Side-chain changes in a nanobody modelled against coenzyme PQQ synthesis protein D

Target, coenzyme PQQ synthesis protein D from Pleurocapsales (possibly a single domain of it): MIEENQIHALDYLGLSAGVRLHWSEVRQQHWLLFPEGALALNSTAVAILAQCNGYHSFEAIATALEKQFSDVKESDLQDLLSYMMKRGLLINQAQL

Starting binder, a 119-residue nanobody (VHH): QVQLVESGGGLVQAGGSLRLSCAASGSIDSNNVMGWYRQAPGKQRELVATISSSGSINYADSVKGRFTISRDNAKNTVYLQMNSLKPEDTAVYYCRHEAYYPGFMAEYWGQGTQVTVSS

Folding the sequences together gives this model.
Amino acid sequence: MIEENQIHALDYLGLSAGVRLHWSEVRQQHWLLFPEGALALNSTAVAILAQCNGYHSFEAIATALEKQFSDVKESDLQDLLSYMMKRGLLINQAQL
Amino acid sequence: QVQLVESGGGLVQAGGSLRLSCAASGSIDSNNVMGWYRQAPGKQRELVATISSSGSINYADSVKGRFTISRDNAKNTVYLQMNSLKPEDTAVYYCRHEAYYPGFMAEYWGQGTQVTVSS
Repeated sequence: MIEENQIHALDYLGLSAGVRLHWSEVRQQHWLLFPEGALALNSTAVAILAQCNGYHSFEAIATALEKQFSDVKESDLQDLLSYMMKRGLLINQAQL
Repeated sequence: QVQLVESGGGLVQAGGSLRLSCAASGSIDSNNVMGWYRQAPGKQRELVATISSSGSINYADSVKGRFTISRDNAKNTVYLQMNSLKPEDTAVYYCRHEAYYPGFMAEYWGQGTQVTVSS
């Protein structure tokens, strides 16, 4: 059975309404904020999510990150994005 | 998403007991830490107790020997048994769920439940 929240190479990903990136001076930490909680992000995760504007496919995001970070693991990218899709933090624009 | 709902707060006299519950629902992370934090008026939120999904427990010094944290993994529920309550324990008690992944940490909070201990 295929999970409906799996990330595919042609998906076009954007942050859901009410989800935003935030730098906290108090915690000295990048966060992804949403009504029910937050994700504390490292620099790679921030770079990934900055590309999630609804106009980039997963494949394009992965390619852009390989240019920025020589040791980016595609599995970590997929883990973050899959987590967010399962929780409704990302939406698939579905070739709007 | 993970939703956390606290219950069991209320008014109790010093020396009394309360049991708080925190039910987690939604997309629950299998490897997680749940815990209780409290915030008294005009003070910062502070740790009370944590319990991991594998059963590792930690307590703040101020509650050791009086409070007991436990969890029921089948119900995704965490409990805080509070005995020998003192007026200093008066606070809003918040449930927290956290999980660590490569590249990020997920954090969720409940709405809080009021505990008031009268002298």

The site on the target comprised strand residues (Trp31, Phe34 and Gly37 to Leu41), loop residues (Glu36 and Asn42) and helical residues (Thr44, Ala45, Ile48, Asp76, Asp79, Leu80, Tyr83, Lys86 and Arg87). All structures and effects on binding reported here were computed, not measured.

Numbering is sequential along each chain, with no antibody scheme applied. Residues numbered above 100 belong to the binder, and all others to the target unless stated. Each trial was built on, and compared with, the best design so far, called the parent sequence.

(1) The first trial introduced p.Gly103Ile into the binder's CDR3 loop. Gly103 had no assignable contacts because the starting binder lacked a reliable pose. The model indicated a greatly strengthened interface, and the variant became the parent sequence. Ile103 formed a backbone-to-backbone hydrogen bond with Asn42 and lay against Asn42, Thr44, Ala45, Asp76 and Leu80. A branched hydrophobic side chain probably anchored the loop where glycine had offered only flexibility.

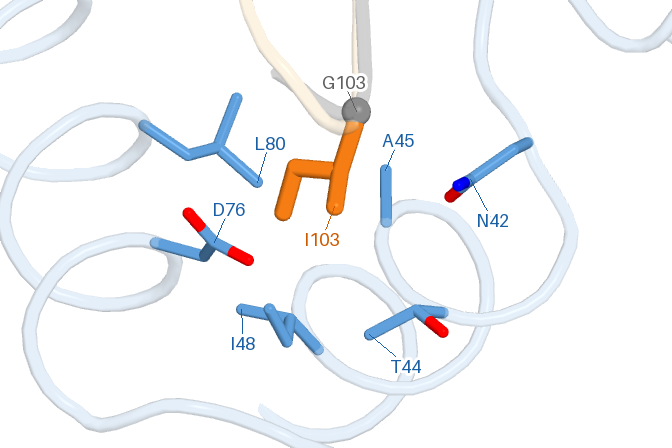
Close-up of p.Gly103Ile near Asn42, Thr44, Ala45, Asp76 and Leu80, with the old residue in gray, the new side chain in orange and target residues in blue. Dashes in these pictures mark polar contacts in a single prediction; the text counts only contacts that most of the models share.

(2) In p.Phe104Tyr/p.Tyr108Phe, one CDR3 ring gained a hydroxyl and another lost one. Phe104 had rested on Leu39, Leu80 and Tyr83, while Tyr108 had touched Phe34, Glu36 and Gly37 and hydrogen-bonded to Tyr83. The binder was predicted to hold the target far less firmly, and the pair was discarded. No dependable pose remained. A hydroxyl among the leucines may have been costly, but the two changes could not be separated.

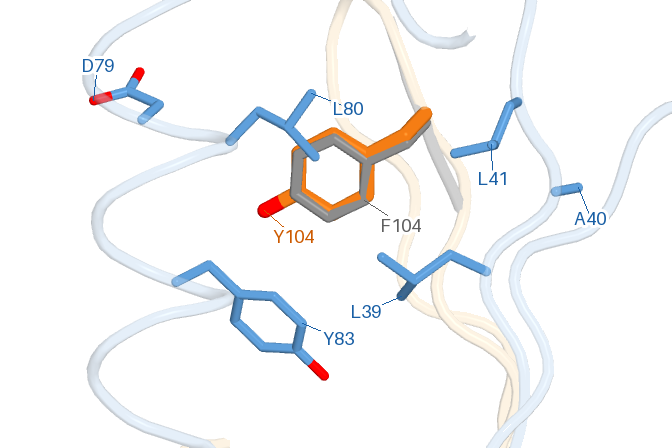
The p.Phe104Tyr change beside Leu39, Leu80 and Tyr83.

(3) The change p.Pro102Gln replaced a CDR3 proline that leaned on Asp76. It was computed to be roughly neutral for binding and was not retained. Gln102 met the same aspartate, suggesting that the proline ring was not specifically required.

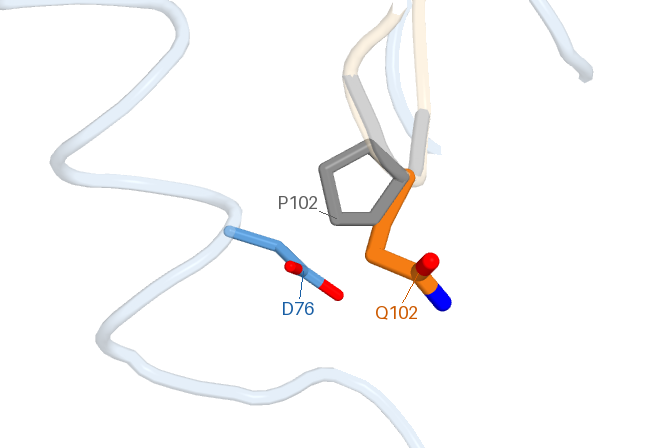
The p.Pro102Gln change beside Asp76.

(4) With p.Ile103His, a polar ring replaced the side chain lying against Asn42, Thr44, Ala45, Asp76 and Leu80. Predicted binding was inferior to that of the parent sequence, which was kept. His103 preserved the backbone bond and added hydrogen bonds to Asn42 and Asp76, but lost Ala45 and Leu80, and Pro102 came away from Asp76. The new polar bonds apparently did not repay the lost hydrophobic contact.

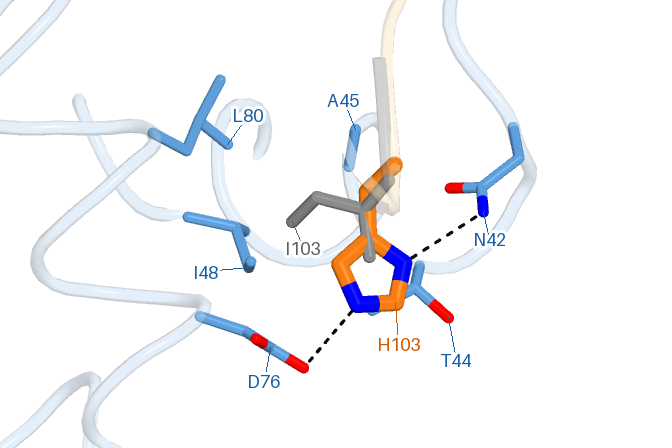
The p.Ile103His change among Asn42, Thr44, Ala45, Asp76 and Leu80.

(5) The pair p.Phe104Trp/p.Met105Trp enlarged two adjacent CDR3 residues. Phe104 had covered Leu39, Leu80 and Tyr83, and Met105 had touched Ala40 and paired with its backbone. The modelled interface was about as strong as before, and the parent sequence stayed.

The pose shifted, however. Trp104 contacted Ala45, Asp79, Leu80 and Tyr83 and hydrogen-bonded to the Asp76 backbone, while Trp105 lay along Ala40 to Asn42 and now paired with the Asn42 backbone. At Arg87, the binder's Val2 gained contact, its Ser27 lost contact and its Gln1 bonded differently. A larger aromatic at position 104 thus seemed acceptable, at least in this combination.

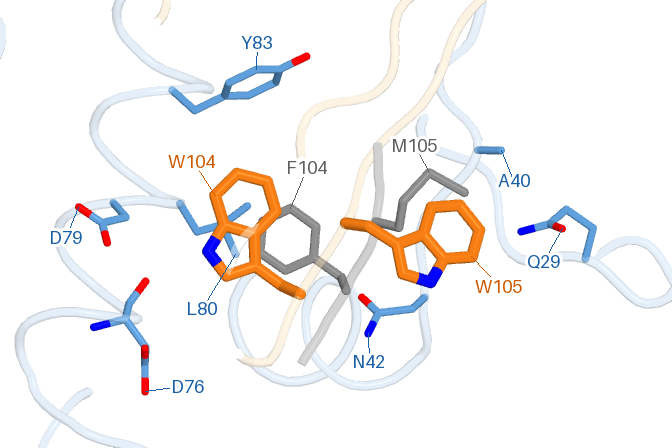
The p.Phe104Trp/p.Met105Trp changes near Ala40, Asn42, Asp76, Leu80 and Tyr83, with the old binder laid onto the new pose.

(6) The change p.Phe104Asn put a small amide in place of the ring on Leu39, Leu80 and Tyr83. The modelled binder held the target much less firmly and was set aside. It had no credible pose, probably because asparagine supplied neither the broad face nor the nonpolar character suited to this patch.

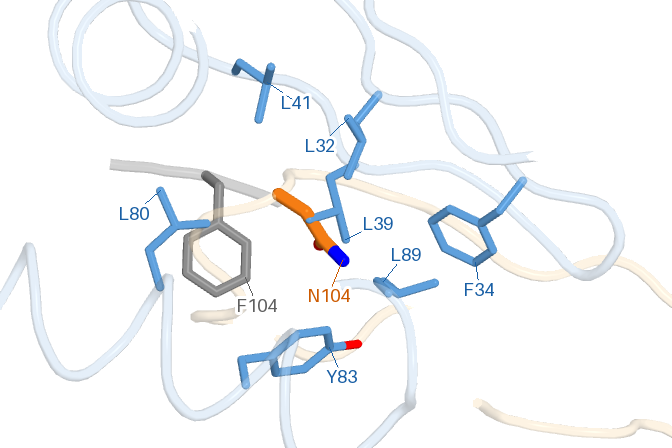
The p.Phe104Asn variant laid onto the earlier pose, near Leu39, Leu41, Leu80 and Tyr83.

(7) In p.Pro102Ile/p.Met105Phe, bulkier hydrophobic residues replaced the proline on Asp76 and the methionine on Ala40. The pair was a large predicted loss for binding and was dropped. The model could no longer place the binder with confidence. Both positions had accepted other residues in trials 3 and 5, and the contacts did not explain the difference.

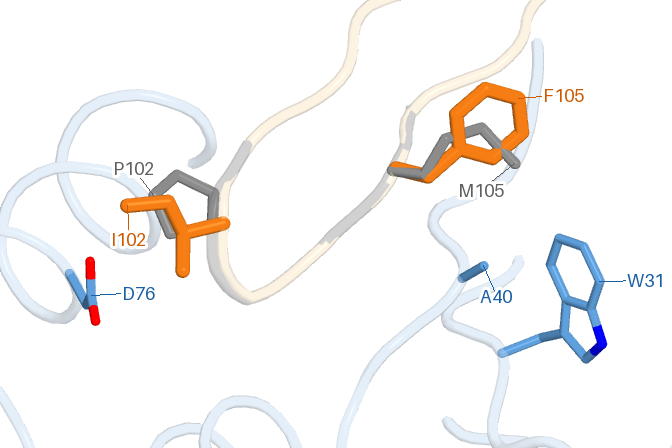
The p.Pro102Ile/p.Met105Phe changes near Trp31, Ala40 and Asp76.

(8) The pair p.Tyr101His/p.Glu107Ile altered two further CDR3 positions. Tyr101 had touched Tyr83, and Glu107 had only paired with the Ala38 backbone. Computed binding was superior, and this variant became the parent sequence.

His101 stayed against Tyr83 and also touched and hydrogen-bonded to Asp79. Ile107 kept the backbone pairing and added contact with Trp31. Elsewhere, Phe104 reached Asp79, Pro102 left Asp76, and the binder's Gln1 exchanged a hydrogen bond to Arg87 for one to Glu36. A donor beside a carboxylate and a hydrocarbon beside an indole were both plausible benefits, but neither was tested alone.

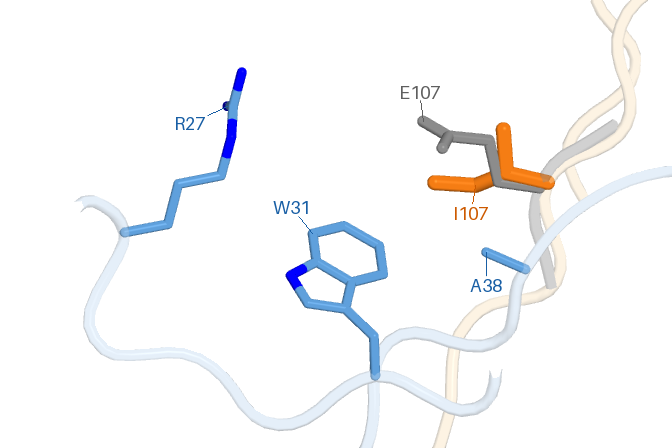
The p.Glu107Ile change near the target's Arg27, Trp31 and Ala38.

(9) The change p.Tyr108Ile removed a ring that touched Phe34 and Glu36 and hydrogen-bonded to Tyr83. The model indicated a stronger interface, and the change was carried into the parent sequence.

Ile108 sat against Phe34 and Arg87, the framework residue Trp109 gained a backbone pairing with Glu36, and Pro102 returned to Asp76. The binder's Val2 took over from its Ser27 in hydrogen-bonding to Arg87, and its Gln1 left Glu36. The more compact side chain may have let the binder settle along the target strand while still reaching Phe34.

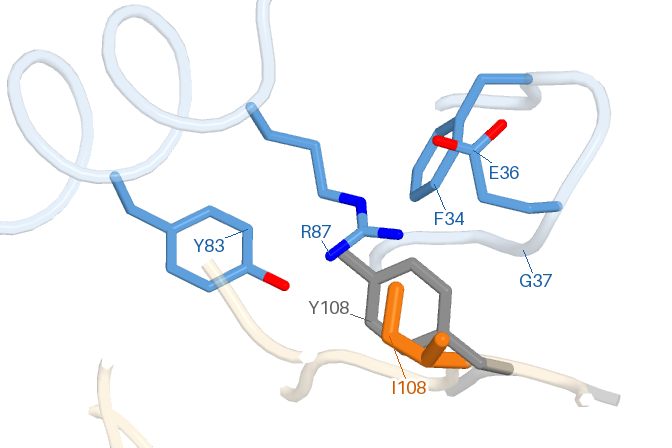
The p.Tyr108Ile change among Phe34, Glu36, Gly37, Tyr83 and Arg87.

(10) The pair p.Phe104Leu/p.Met105Asn replaced the ring on Leu39, Asp79, Leu80 and Tyr83 and the methionine on Ala40. The binder was expected to hold the target far less firmly, so neither change was kept. No reliable pose was obtained. Reduced nonpolar surface was a possible cause, although this trial could not assign it to either position.

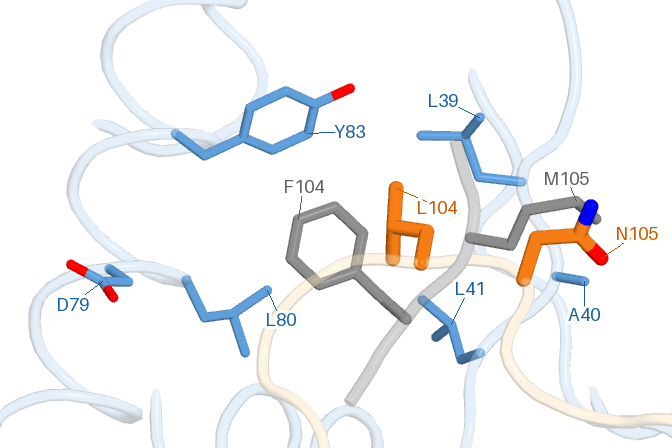
The p.Phe104Leu/p.Met105Asn changes near Leu39, Ala40, Leu80 and Tyr83.

(11) The change p.Ile108Val shortened the side chain on Phe34 and Arg87 by one carbon. It was a predicted loss for binding and was not adopted. Val108 lost Phe34 and only grazed Glu36, Gly37, Tyr83 and Arg87, so it was probably too short to fill the space.

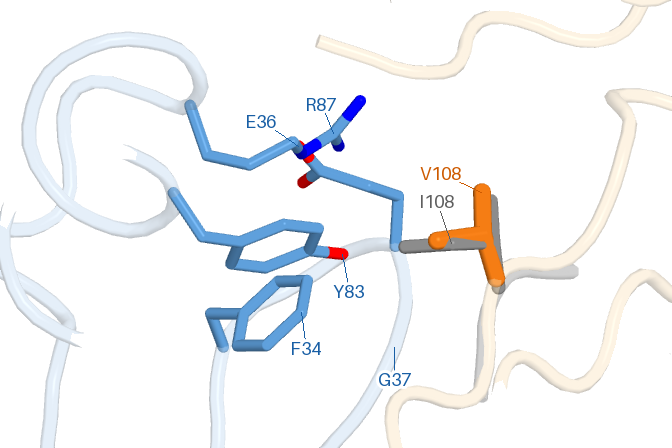
The p.Ile108Val change among Phe34, Glu36, Gly37, Tyr83 and Arg87.

(12) The change p.Pro102Gln was repeated in the current parent sequence, where the proline again lay on Asp76. Modelled binding was on par with that of the parent sequence, which stood. Gln102 merely brushed Asn42 and Asp76, implying that close contact here contributed little.

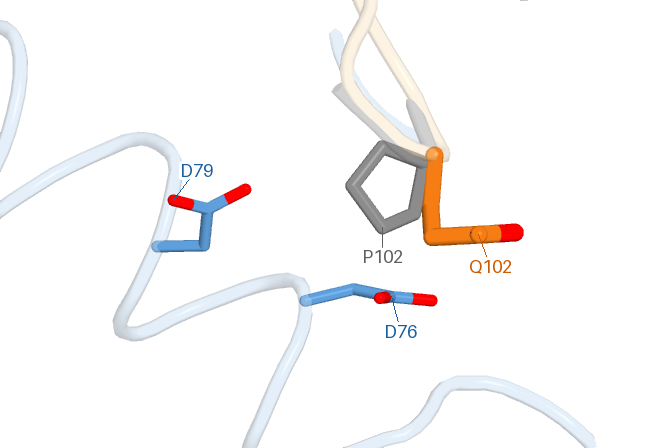
The p.Pro102Gln change near Asp76 and Asp79.

(13) With p.Ile103Ser, a small polar residue replaced the side chain spanning Asn42, Thr44, Ala45, Asp76 and Leu80. The model indicated a weakened interface, and isoleucine was retained. Ser103 kept only the backbone bond to Asn42, although Phe104 gained contact with Leu41. As with histidine, the cost appeared to lie in lost nonpolar packing.

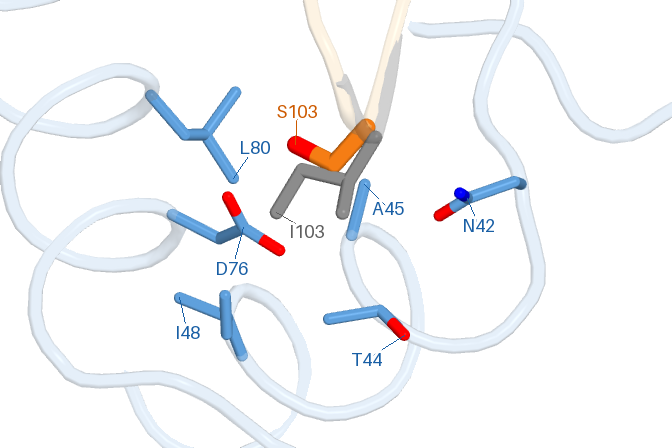
The p.Ile103Ser change among Asn42, Thr44, Ala45, Asp76 and Leu80.

(14) The change p.Phe104Arg placed a long, positively charged side chain where the ring had met Leu39, Asp79, Leu80 and Tyr83. The predicted hold on the target was much looser, and the variant was discarded. Its position on the target could not be resolved. Despite the nearby Asp79, a flexible charged residue probably suited this mostly nonpolar patch poorly.

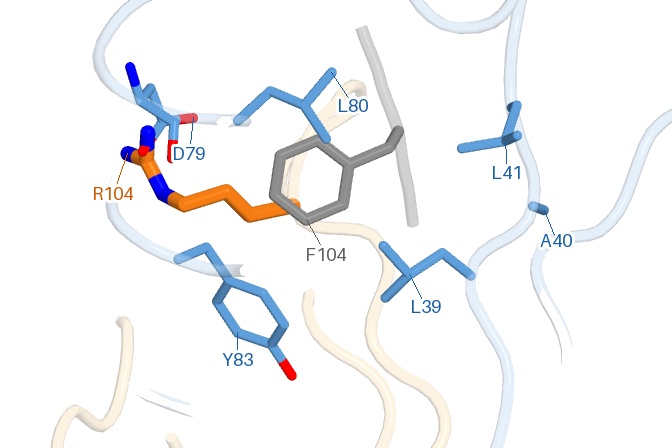
The p.Phe104Arg variant laid onto the earlier pose, near Leu39, Asp79, Leu80 and Tyr83.

(15) The change p.Pro102Ala reduced the residue on Asp76 to a methyl side chain. It was approximately neutral for computed binding and was not carried forward. Ala102 made only glancing contact with Asn42, Asp76 and Asp79, again suggesting a peripheral role for this position.

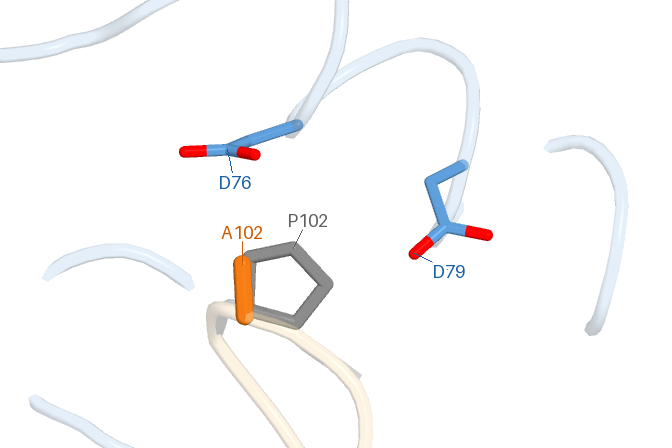
The p.Pro102Ala change near Asp76 and Asp79.

(16) With p.Phe104Met, a flexible nonpolar chain replaced the ring on Leu39, Asp79, Leu80 and Tyr83. Predicted binding was far inferior to that of the parent sequence, which remained in place. No convincing pose emerged, suggesting that hydrophobicity alone was insufficient here.

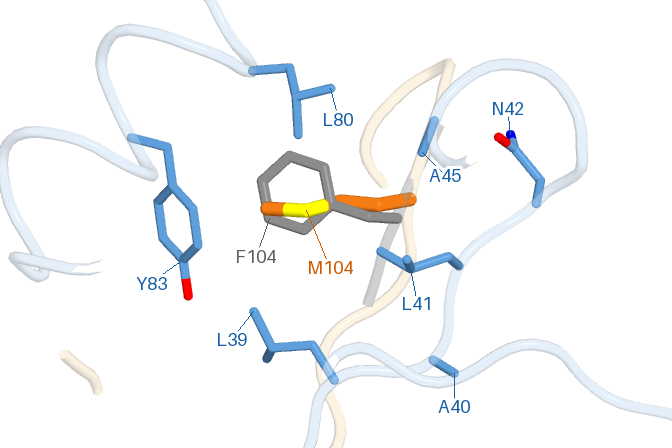
The p.Phe104Met change near Leu39, Leu41, Leu80 and Tyr83.

(17) The change p.Phe104Leu was tested alone, removing the same ring from Leu39, Asp79, Leu80 and Tyr83. The modelled interface was greatly weakened, and phenylalanine was kept. The binder again lacked a dependable pose, so this change could by itself have accounted for trial 10. Leucine presumably could not reproduce the flat aromatic face.

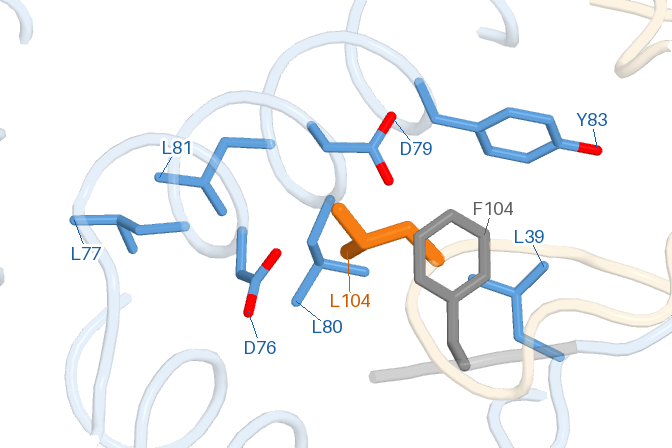
The p.Phe104Leu variant laid onto the earlier pose, near Leu39, Asp79, Leu80 and Tyr83.

(18) The pair p.Ile103Val/p.Ile108Val trimmed both the isoleucine on Asn42, Thr44, Ala45, Asp76 and Leu80 and the one on Phe34 and Arg87. The binder was computed to hold the target far less firmly, and both isoleucines stayed.

Val103 kept all its partners, Val108 made only the faint contacts seen in trial 11, and the binder's Val2 lost its hydrogen bond to Arg87. The decline exceeded that for p.Ile108Val alone, suggesting an added cost from Val103 that its contacts did not explain.

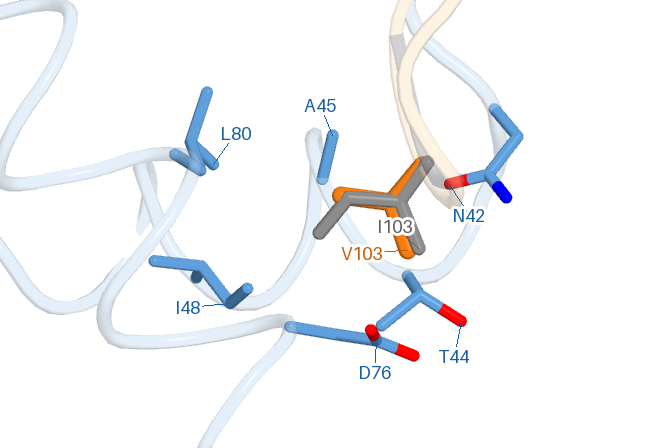
The p.Ile103Val change among Asn42, Thr44, Ala45, Asp76 and Leu80.

(19) The change p.Phe104Ile substituted a β-branched side chain for the ring on Leu39, Asp79, Leu80 and Tyr83. It was a large predicted loss for binding and was not retained. As with methionine and leucine, no reliable pose was found, consistent with a need for aromatic shape.

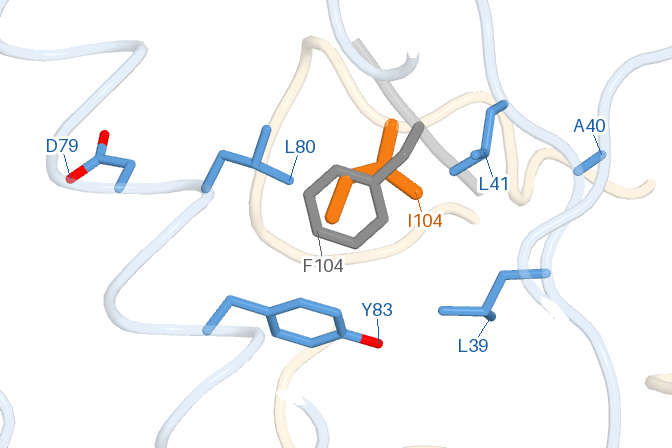
The p.Phe104Ile change near Leu39, Asp79, Leu80 and Tyr83.

The best design overall was that of trial 9, carrying p.Tyr101His/p.Gly103Ile/p.Glu107Ile/p.Tyr108Ile. Its predicted binding was far better than that of the starting binder, although its interface was modelled with only moderate confidence.

Final binder: QVQLVESGGGLVQAGGSLRLSCAASGSIDSNNVMGWYRQAPGKQRELVATISSSGSINYADSVKGRFTISRDNAKNTVYLQMNSLKPEDTAVYYCRHEAYHPIFMAIIWGQGTQVTVSS

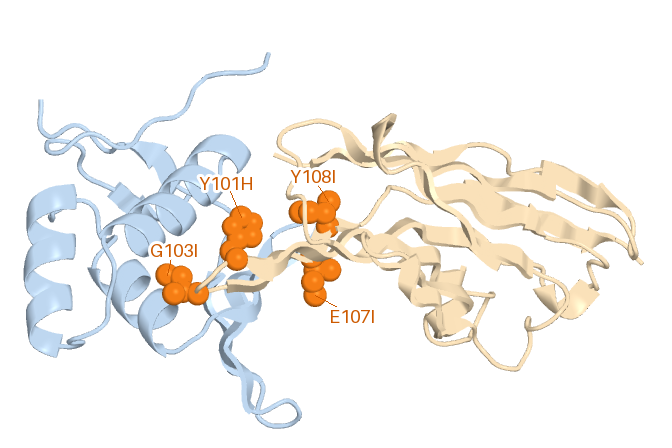
The whole final complex, with the target in pale blue, the binder in pale orange and side chains that differ from the start as orange spheres.

The predictions favored a CDR3 that ran along the target's strand, with backbone hydrogen bonds from binder positions 103, 105, 107 and 109 to Asn42, Ala40, Ala38 and Glu36, respectively. Three side chains appeared to carry the interface: isoleucine at 103 against Ala45 and Leu80, phenylalanine at 104 over Leu39, Leu80 and Tyr83, and isoleucine at 108 against Phe34 and Arg87. Histidine at 101, facing Asp79, and isoleucine at 107, facing Trp31, were favored as a pair. Position 102 accepted proline, glutamine or alanine, and the needs of position 105 remained unresolved.

The predictions argued against glycine or polar residues at 103, tyrosine at 108, and shortening to valine at 108, especially together with valine at 103. Above all, they disfavored every non-aromatic residue tried at 104, where the only tolerated substitute was tryptophan, accompanied by Trp105 and a shifted pose.